# A minibinder meets an AraC family regulator

The target is an AraC family transcriptional regulator from Marinobacter sp. NP-4(2019), possibly a single domain of it: MLSGRGIQRRKLERACRLETGLSPGQLSRILRVKMARGMLRNRPDLSLSHIAQACDYFDHPHFVREFSRVTHQTPGQYRARKLSQIYKSP

The starting binder has 89 residues: SPVLLMRFIKRQVRQTVKLLRQAVRYLEREIRERGPGKAPKLERTRREYRQFKAIADRMEAMLRNGASASALRAALRRDIPVFLRWLRS

A model of the two together, with the target as the first chain:
């Protein structure tokens, strides 16, 4: 009975995700990374630990792990690349 | 079951609204910190703020007014891709 109800719930959740593209948890993770990218660009004076805290990451390693999963680079690499782009501006 | 489907869809809409409101607060802070100006990036941020606020307001109104499961799903299908595109930009 409870097992059957749990399977039905999971099927409905999967169907909703397929129709809308991503789960709310996945969207929340991506939103945190977008906010972090903004801070890395606009506040290069802030430490990575400060940015992690401001974007509601548990700690610095959690920030690095989730940021890297989404962007395929570390927060430090991203910030360094953006500074390089400033120097290359015509 | 129609009851279970409606409950899950309403939950998804409420969670989407929470994320949109978080994005709206972030965009509002960005606008405030930059002050007045006409820079293209700032104008884009203002448009995004207005757009996501309007979406969140509309979805909350639909929940309050007892919108059908079909209408709620249509709103999610229409608006989540817009939000996802912004998230990825």
């Amino acid at each position: 009975m409870l097992s059957g109800r749990g399977i039905q719930r999971r099927k409905l959740e999967r169907a909703c995700r397929l129709e809308t593209g991503l789960s709310p948890g996945q969207l929340s993770r991506i939103l945190r990374v977008k906010m972090a990218r903004g801070m890395l660009r606009n506040r290069p004076d802030l430490s990575l630990s400060h940015i992690a805290q401001a974007c509601d990451y548990f700690d610095h390693p959690h920030f690095v792990r989730e940021f890297s999963r989404v962007t395929h680079q570390t927060p430090g690499q991203y910030r360094a690349r953006k500074l390089s782009q400033i120097y290359k501006s015509p | 079951s129609p009851v279970l489907l409606m409950r899950f869809i309403k939950r998804q809409v409420r969670q989407t609204v929470k994320l949109l409101r978080q994005a709206v607060r972030y965009l509002e802070r960005e606008i405030r910190e930059r002050g007045p100006g006409k820079a293209p990036k700032l104008e884009r941020t203002r448009r995004e703020y207005r757009q996501f606020k309007a979406i969140a307001d509309r979805m909350e109104a639909m929940l309050r007014n007892g919108a059908s499961a079909s209408a709620l799903r249509a709103a999610l299908r229409r608006d989540i891709p817009v939000f996802l595109r912004w998230l990825r930009s």

The site is mostly helical. Binder helices 1 and 3 cover a hydrophobic strip formed by the target's Leu12, Pro24, Leu27, Ile30, Leu31 and Met35, with its Glu19, Lys34 and Asn42 as polar partners. Every structure and outcome here is computed, not measured.

Each mutant changes the working design, meaning the best binder so far, and is compared with it.

## Helices 1 and 3 on the hydrophobic strip

Does p.Leu4Thr + p.Leu84Trp + p.Leu87Ile affect binding? Not noticeably, the prediction says, so the working design stays. In helix 3, Ile87 keeps leucine's contacts with the target's Ile30 and Leu31, and the larger Trp84 settles against its Leu27. In helix 1, Thr4 gives up only glancing contacts.

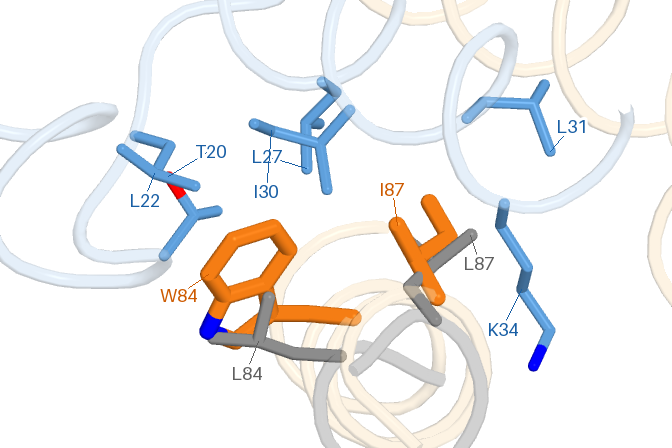
Changes p.Leu87Ile and p.Leu84Trp near target Leu27, Ile30 and Leu31, with old side chains gray, new ones orange and target residues blue. Only one of the repeated predictions is pictured each time, with dashes for its possible hydrogen bonds; only those that persist from model to model count as bonds in the text.

Is p.Gln15Tyr + p.Leu87Gln worth making for tighter binding? No, it is predicted to bind far worse, with no reliable placement on the target. Binder Gln15 normally rests on target Pro24, where tyrosine may be too bulky. Alternatively, a polar amide at 87 may sit badly against the target's Ile30 and Leu31.

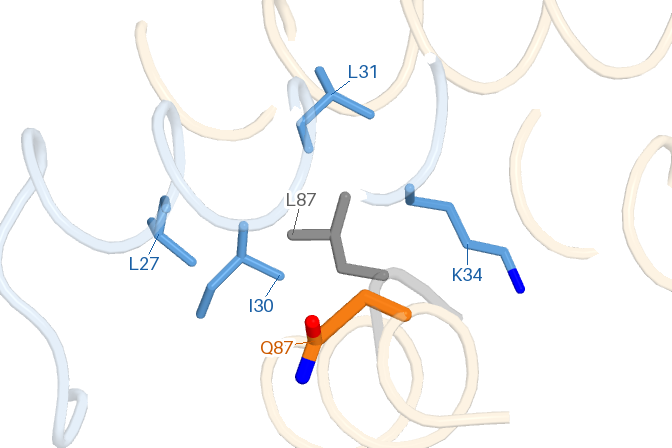
Change p.Leu87Gln beside target Leu27, Ile30, Leu31 and Lys34.

Good or bad for binding: p.Gln15Leu + p.Tyr26Val + p.Leu76Thr? Very bad, by prediction, and the pose becomes uncertain. Valine may be too short to replace the binder's Tyr26 ring on target Met35. But the Gln15 contact with target Pro24 is also altered, and Leu76, without a steady partner, could support the binder's fold.

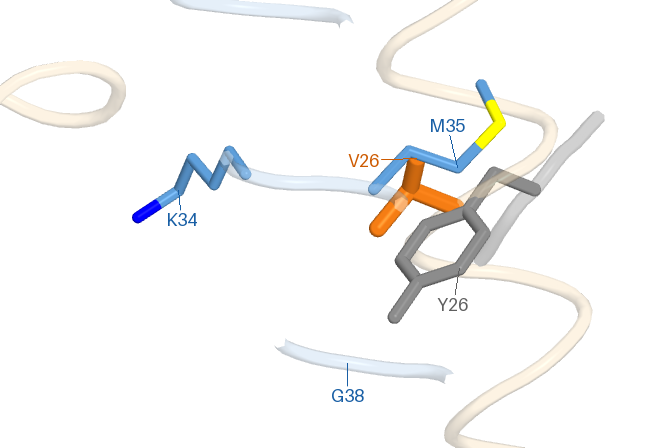
Change p.Tyr26Val with target Lys34, Met35 and Gly38.

Would p.Trp86Val + p.Ser89Met leave binding unaffected? No, modelled binding drops sharply, leaving no trustworthy pose. In the working design, Trp86 lies against the target's Leu31 and Lys34, and both Trp86 and Ser89 hydrogen-bond to that lysine. Valine offers much less surface and methionine has no hydroxyl, so this anchor plausibly suffers.

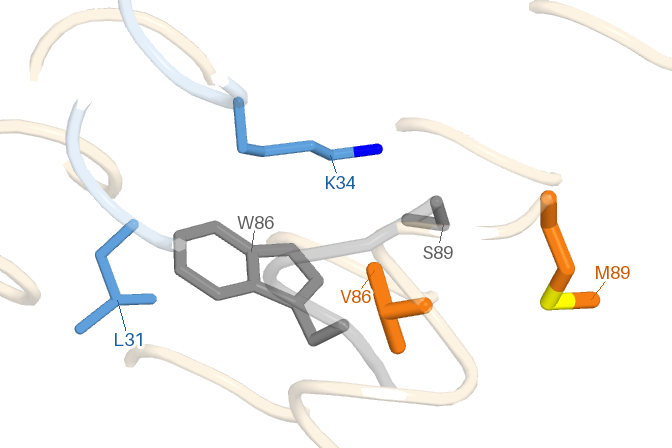
Changes p.Ser89Met and p.Trp86Val near target Leu31 and Lys34.

What does p.Ala23Arg do to binding? It erodes predicted binding severely, and no convincing complex forms. The binder's Ala23 only grazes target Leu31, but there may be little room to spare. A long cation could crowd that leucine and repel the target's nearby Lys34.

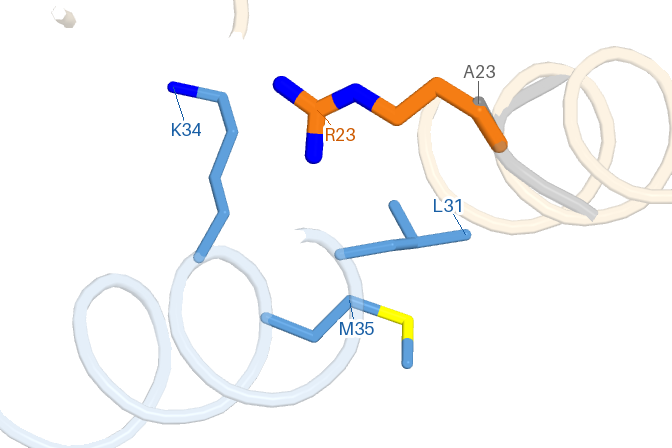
Change p.Ala23Arg, laid onto the earlier pose, with target Leu31, Lys34 and Met35.

With p.Leu19Glu + p.Trp86Tyr, would the binder hold on more firmly? No, it is expected to hold far less firmly, without a dependable pose. Binder Leu19 covers the target's Leu27 and Ser28, where burying a carboxylate is probably costly. The smaller ring at 86 may contribute too.

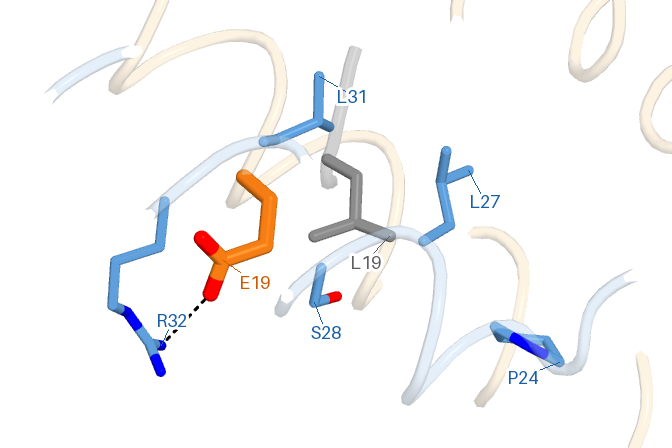
Change p.Leu19Glu among target Pro24, Leu27, Ser28, Leu31 and Arg32.

## The middle of helix 1

Does p.Tyr26Ile affect binding? It seems to: predicted binding weakens. Ile26 still meets target Met35 and adds Leu31, while the binder's Ser89 loses a hydrogen bond to target Lys34. Hydrophobicity alone is apparently not enough, and tyrosine's shape may help seat the binder.

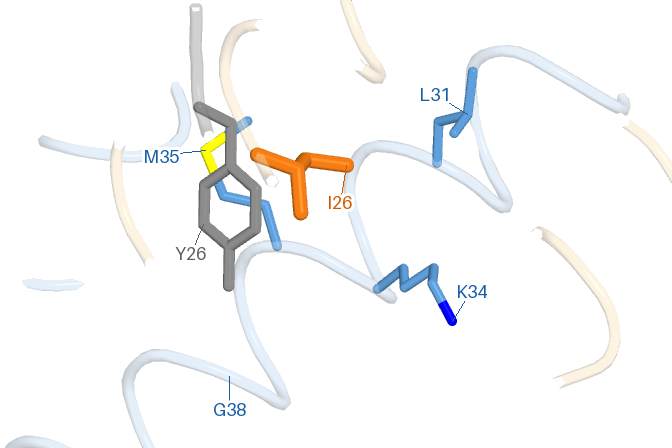
Change p.Tyr26Ile with target Leu31, Lys34, Met35 and Gly38.

Is p.Leu19Tyr + p.Gln22Glu worth making? No, it is predicted to bind worse, and its placement is unclear. Tyrosine may overfill the space Leu19 occupies by the target's Leu27 and Ser28. Glutamate brings a negative charge to where Gln22 touches target Leu31. Either could be responsible.

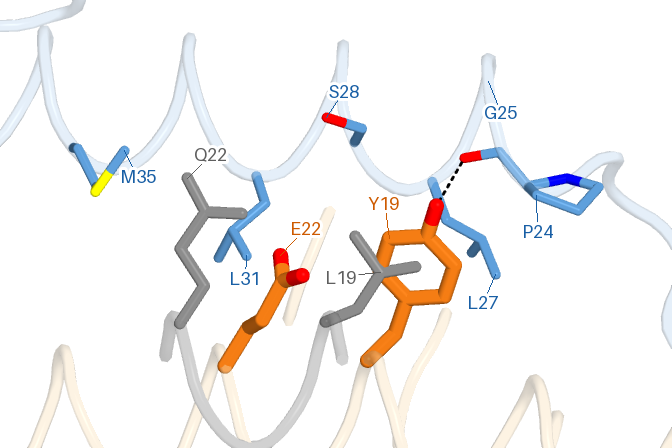
Changes p.Leu19Tyr and p.Gln22Glu near target Leu27, Ser28, Leu31 and Met35.

## The two ends of the binder

Good or bad: p.Phe8Ile + p.Arg88Met + p.Ser89Ala? Neither, by prediction, and it is not kept. Ile8 holds on to target Leu12 and trades target Arg9 for Cys16. Ala89 forfeits the hydrogen bonds to target Lys34, while Met88 and Leu84 pick up the target's Ile30 and Leu27, respectively. The new packing may offset the lost bonds.

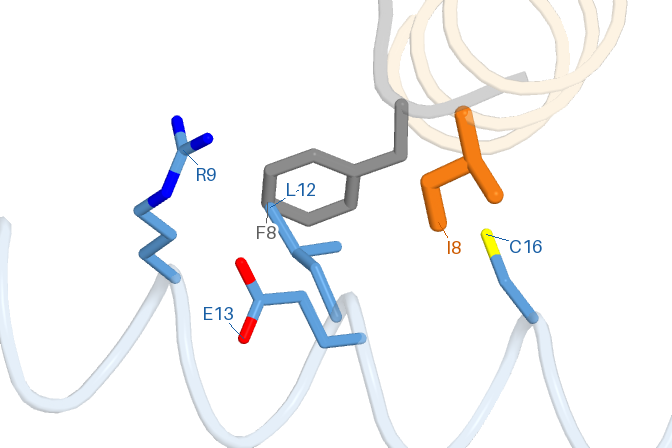
Change p.Phe8Ile with target Arg9, Leu12, Glu13 and Cys16.

Would p.Leu4Phe + p.Arg73His + p.Leu87Gln leave binding unaffected? No, computed binding falls steeply and the pose is unreliable. The binder's Leu4 and Arg73 have little or no target contact beforehand. Suspicion therefore falls again on glutamine beside the target's Ile30 and Leu31, though it is never tried alone.

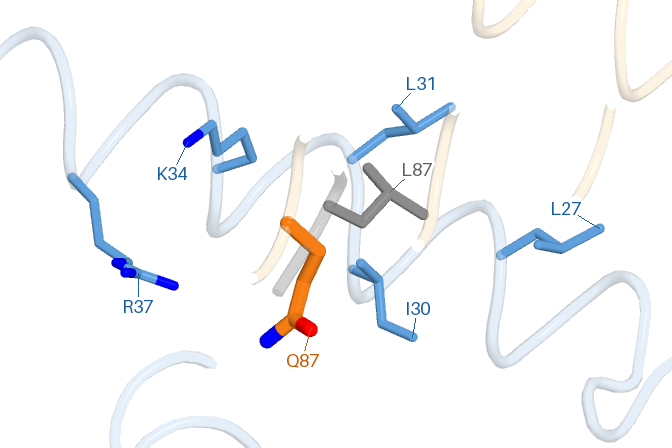
Change p.Leu87Gln with target Leu27, Ile30, Leu31, Lys34 and Arg37.

## Along the flanks of the strip

What does p.Gln22Arg do to binding? It boosts predicted binding, and this mutant becomes the working design. Arg22 keeps glutamine's contact with target Leu31 and reaches on to form a salt bridge with target Asp56. That pairing apparently outweighs the like charge of the target's nearby Arg32, and it may explain why the Glu22 mutant fares poorly.

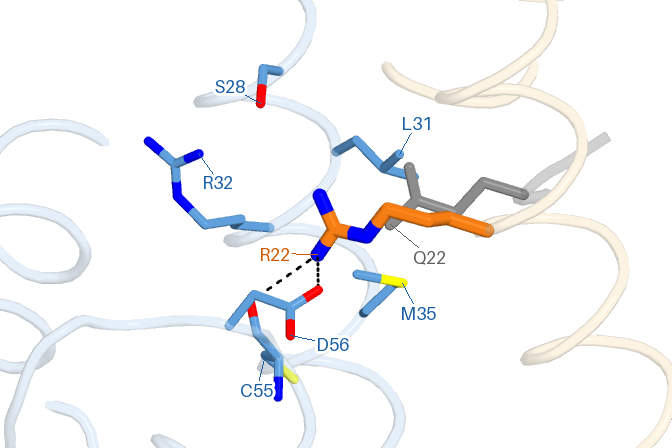
Change p.Gln22Arg with target Leu31, Arg32, Met35 and Asp56.

With p.Gln12Thr + p.Leu84Arg, would the binder hold on more firmly? No, less firmly in the model. Position 12 moves from target Cys16 to Pro24. Arg84 keeps target Leu22 and hydrogen-bonds to the Gly21 backbone, but leaves Thr20. The whole pose shifts, and despite some new packing, the binder's Leu19, Arg22 and Glu30 lose their links to target Leu27, Asp56 and Asn42, respectively.

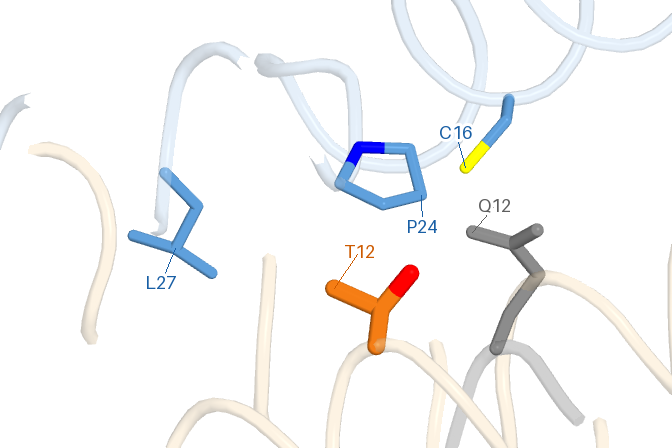
Change p.Gln12Thr with target Cys16, Pro24 and Leu27.

Does p.Leu4Ile + p.Ile9Thr + p.Leu84Asp affect binding? It seems to: predicted binding weakens greatly, with no credible pose. Binder positions 4 and 9 only brush the target, whereas Leu84 nestles against its Thr20 and Leu22. A charge in that largely nonpolar spot is the likeliest problem, though it is not isolated.

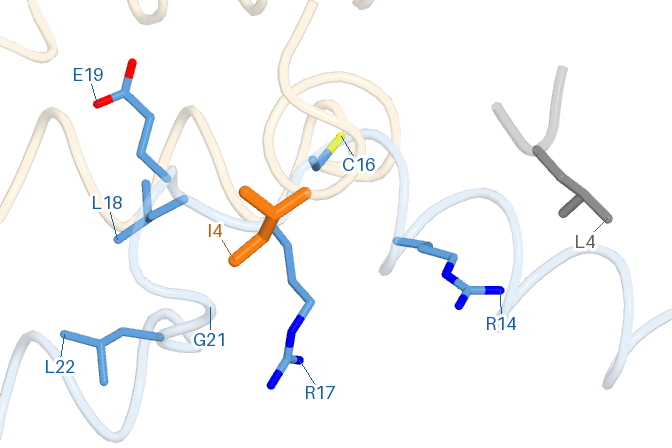
Change p.Leu4Ile, laid onto the earlier pose, near target Cys16, Arg17, Leu18 and Glu19.

## Helix 3 and the polar rim

Is p.Val3Ala + p.Leu87Ala worth making? Likely yes: predicted binding improves, and both changes join the working design. Position 3 has no steady target contact either way. Ala87 gives up the target's Ile30 and Leu31 but gains a backbone hydrogen bond with its Arg37, while binder Leu19 loses target Ser28. A smaller side chain may let helix 3 settle closer, though neither change is tested alone.

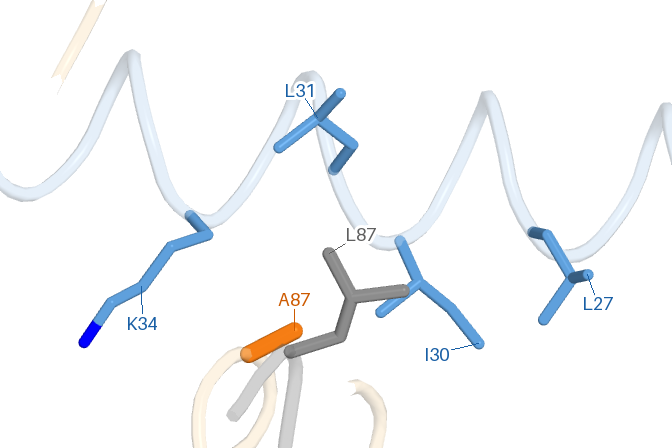
Change p.Leu87Ala with target Leu27, Ile30, Leu31 and Lys34.

Good or bad: p.Glu30Asn + p.Lys41Thr? Neither, as modelled, so it is set aside. Asn30 drops the hydrogen bond to target Asn42, while Thr41, in helix 2, removes a positive charge near the target's Arg41. The effects may cancel, or both may be minor.

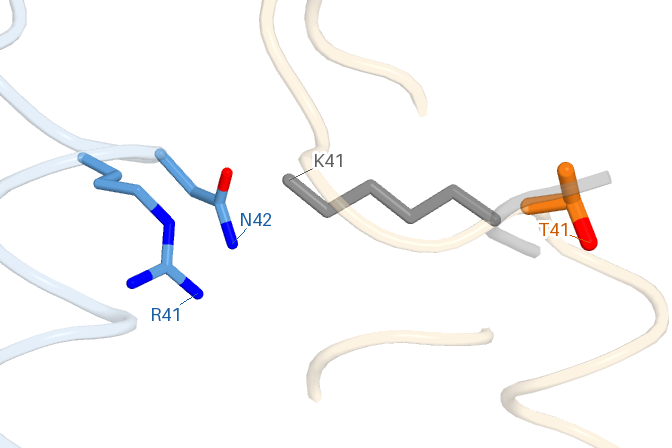
Change p.Lys41Thr near target Arg41 and Asn42.

Would p.Arg77Gln + p.Leu84Phe + p.Trp86Ser leave binding unaffected? No, predicted binding plunges and the placement is doubtful. Gln77 cannot keep arginine's salt bridge with target Glu19, and Ser86 strips the large ring from the target's Leu31 and Lys34. Phe84, by target Leu22 and Leu27, seems less suspect, since an earlier mutant tolerates tryptophan there.

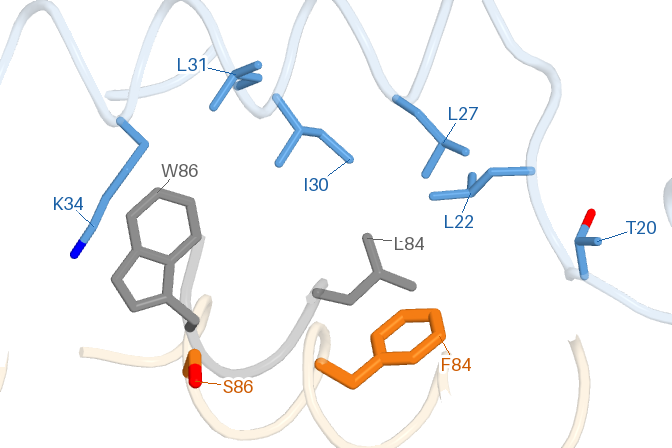
Changes p.Leu84Phe and p.Trp86Ser, laid onto the earlier pose, with target Leu22, Leu27, Leu31 and Lys34.

What does p.Arg29Gln + p.Glu30Val + p.Ile80Val do to binding? It strengthens predicted binding, so all three changes are carried forward. Gln29 loses faint contacts with target Met39 and Ala54, Val30 loses the bond to target Asn42, and Val80 withdraws from the target's Thr20 and Leu27 to graze its Leu22. Elsewhere, binder Leu19 regains target Ser28, binder Gln12 leaves target Cys16, and binder Lys41 no longer sits near target Arg41. These contacts do not clearly explain the gain.

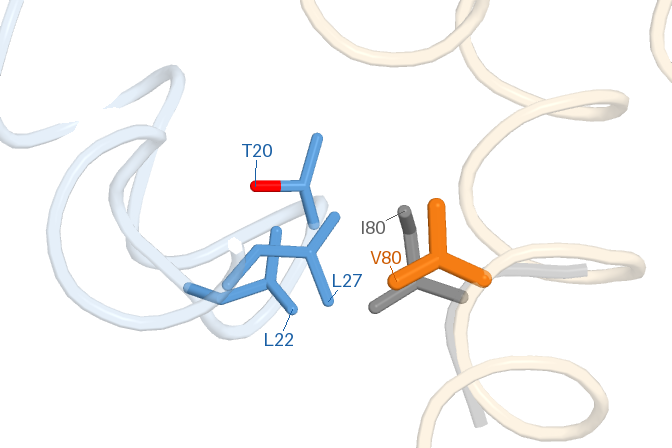
Change p.Ile80Val with target Thr20, Leu22 and Leu27.

## Helix 2

With p.Tyr49Arg, would the binder hold on more firmly? No, about as firmly as before by prediction, and the working design stands. Neither side chain makes steady contact with the target. Binder Leu84 loses target Ile30, at no evident cost.

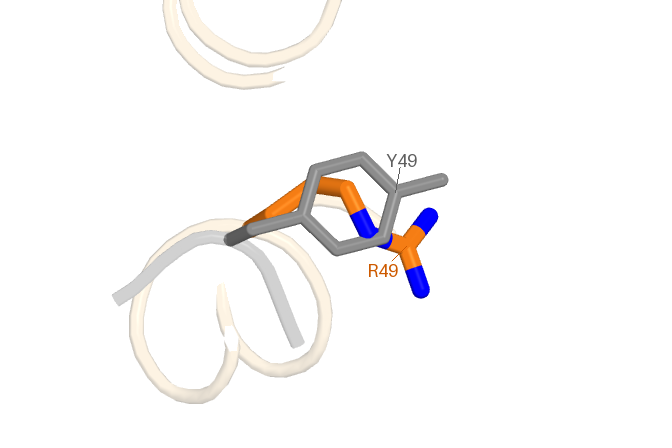
Change p.Tyr49Arg, with no target residue close enough to draw.

## What this target wants

The best design carries p.Val3Ala + p.Gln22Arg + p.Arg29Gln + p.Glu30Val + p.Ile80Val + p.Leu87Ala. It is predicted to bind far better than the start, with a confidently modelled interface.

Its sequence is: SPALLMRFIKRQVRQTVKLLRRAVRYLEQVIRERGPGKAPKLERTRREYRQFKAIADRMEAMLRNGASASALRAALRRDVPVFLRWARS

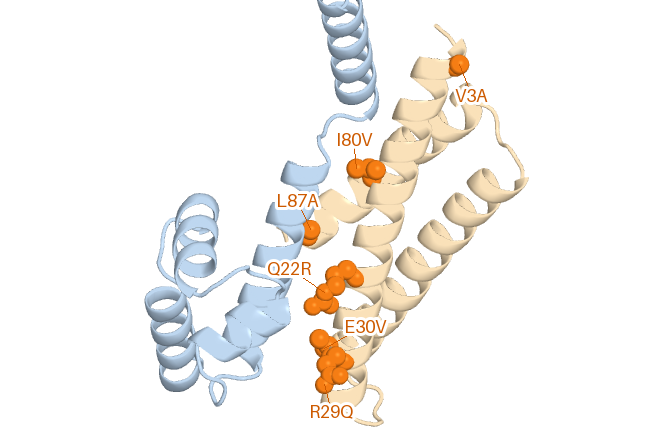
The final complex, with the target pale blue, the binder pale orange and side chains that differ from the start as orange spheres.

The predictions favor a nonpolar center, with the binder's Leu19, Phe83, Leu84 and Trp86 covering the target's Leu22, Leu27, Ile30 and Leu31. They also favor keeping binder Gln15 on target Pro24 and Tyr26 on target Met35. Single changes support tyrosine over isoleucine at 26 and alanine over arginine at 23. The case for Gln15, Leu19 and Trp86 rests on combined changes, and Phe83 is never varied.

At the rim, they favor complementary charge, most clearly binder Arg22 reaching target Asp56. The final model also pairs binder Arg73 with target Glu19, and binder Glu33 with target Arg43. The binder's C-terminal end hydrogen-bonds to the target's Lys34 and Arg37, and alanine appears to suit position 87.

The predictions argue against charges at binder positions 19 and 84, glutamate at 22, glutamine at 87 and smaller residues at 86, although each appears only alongside other changes.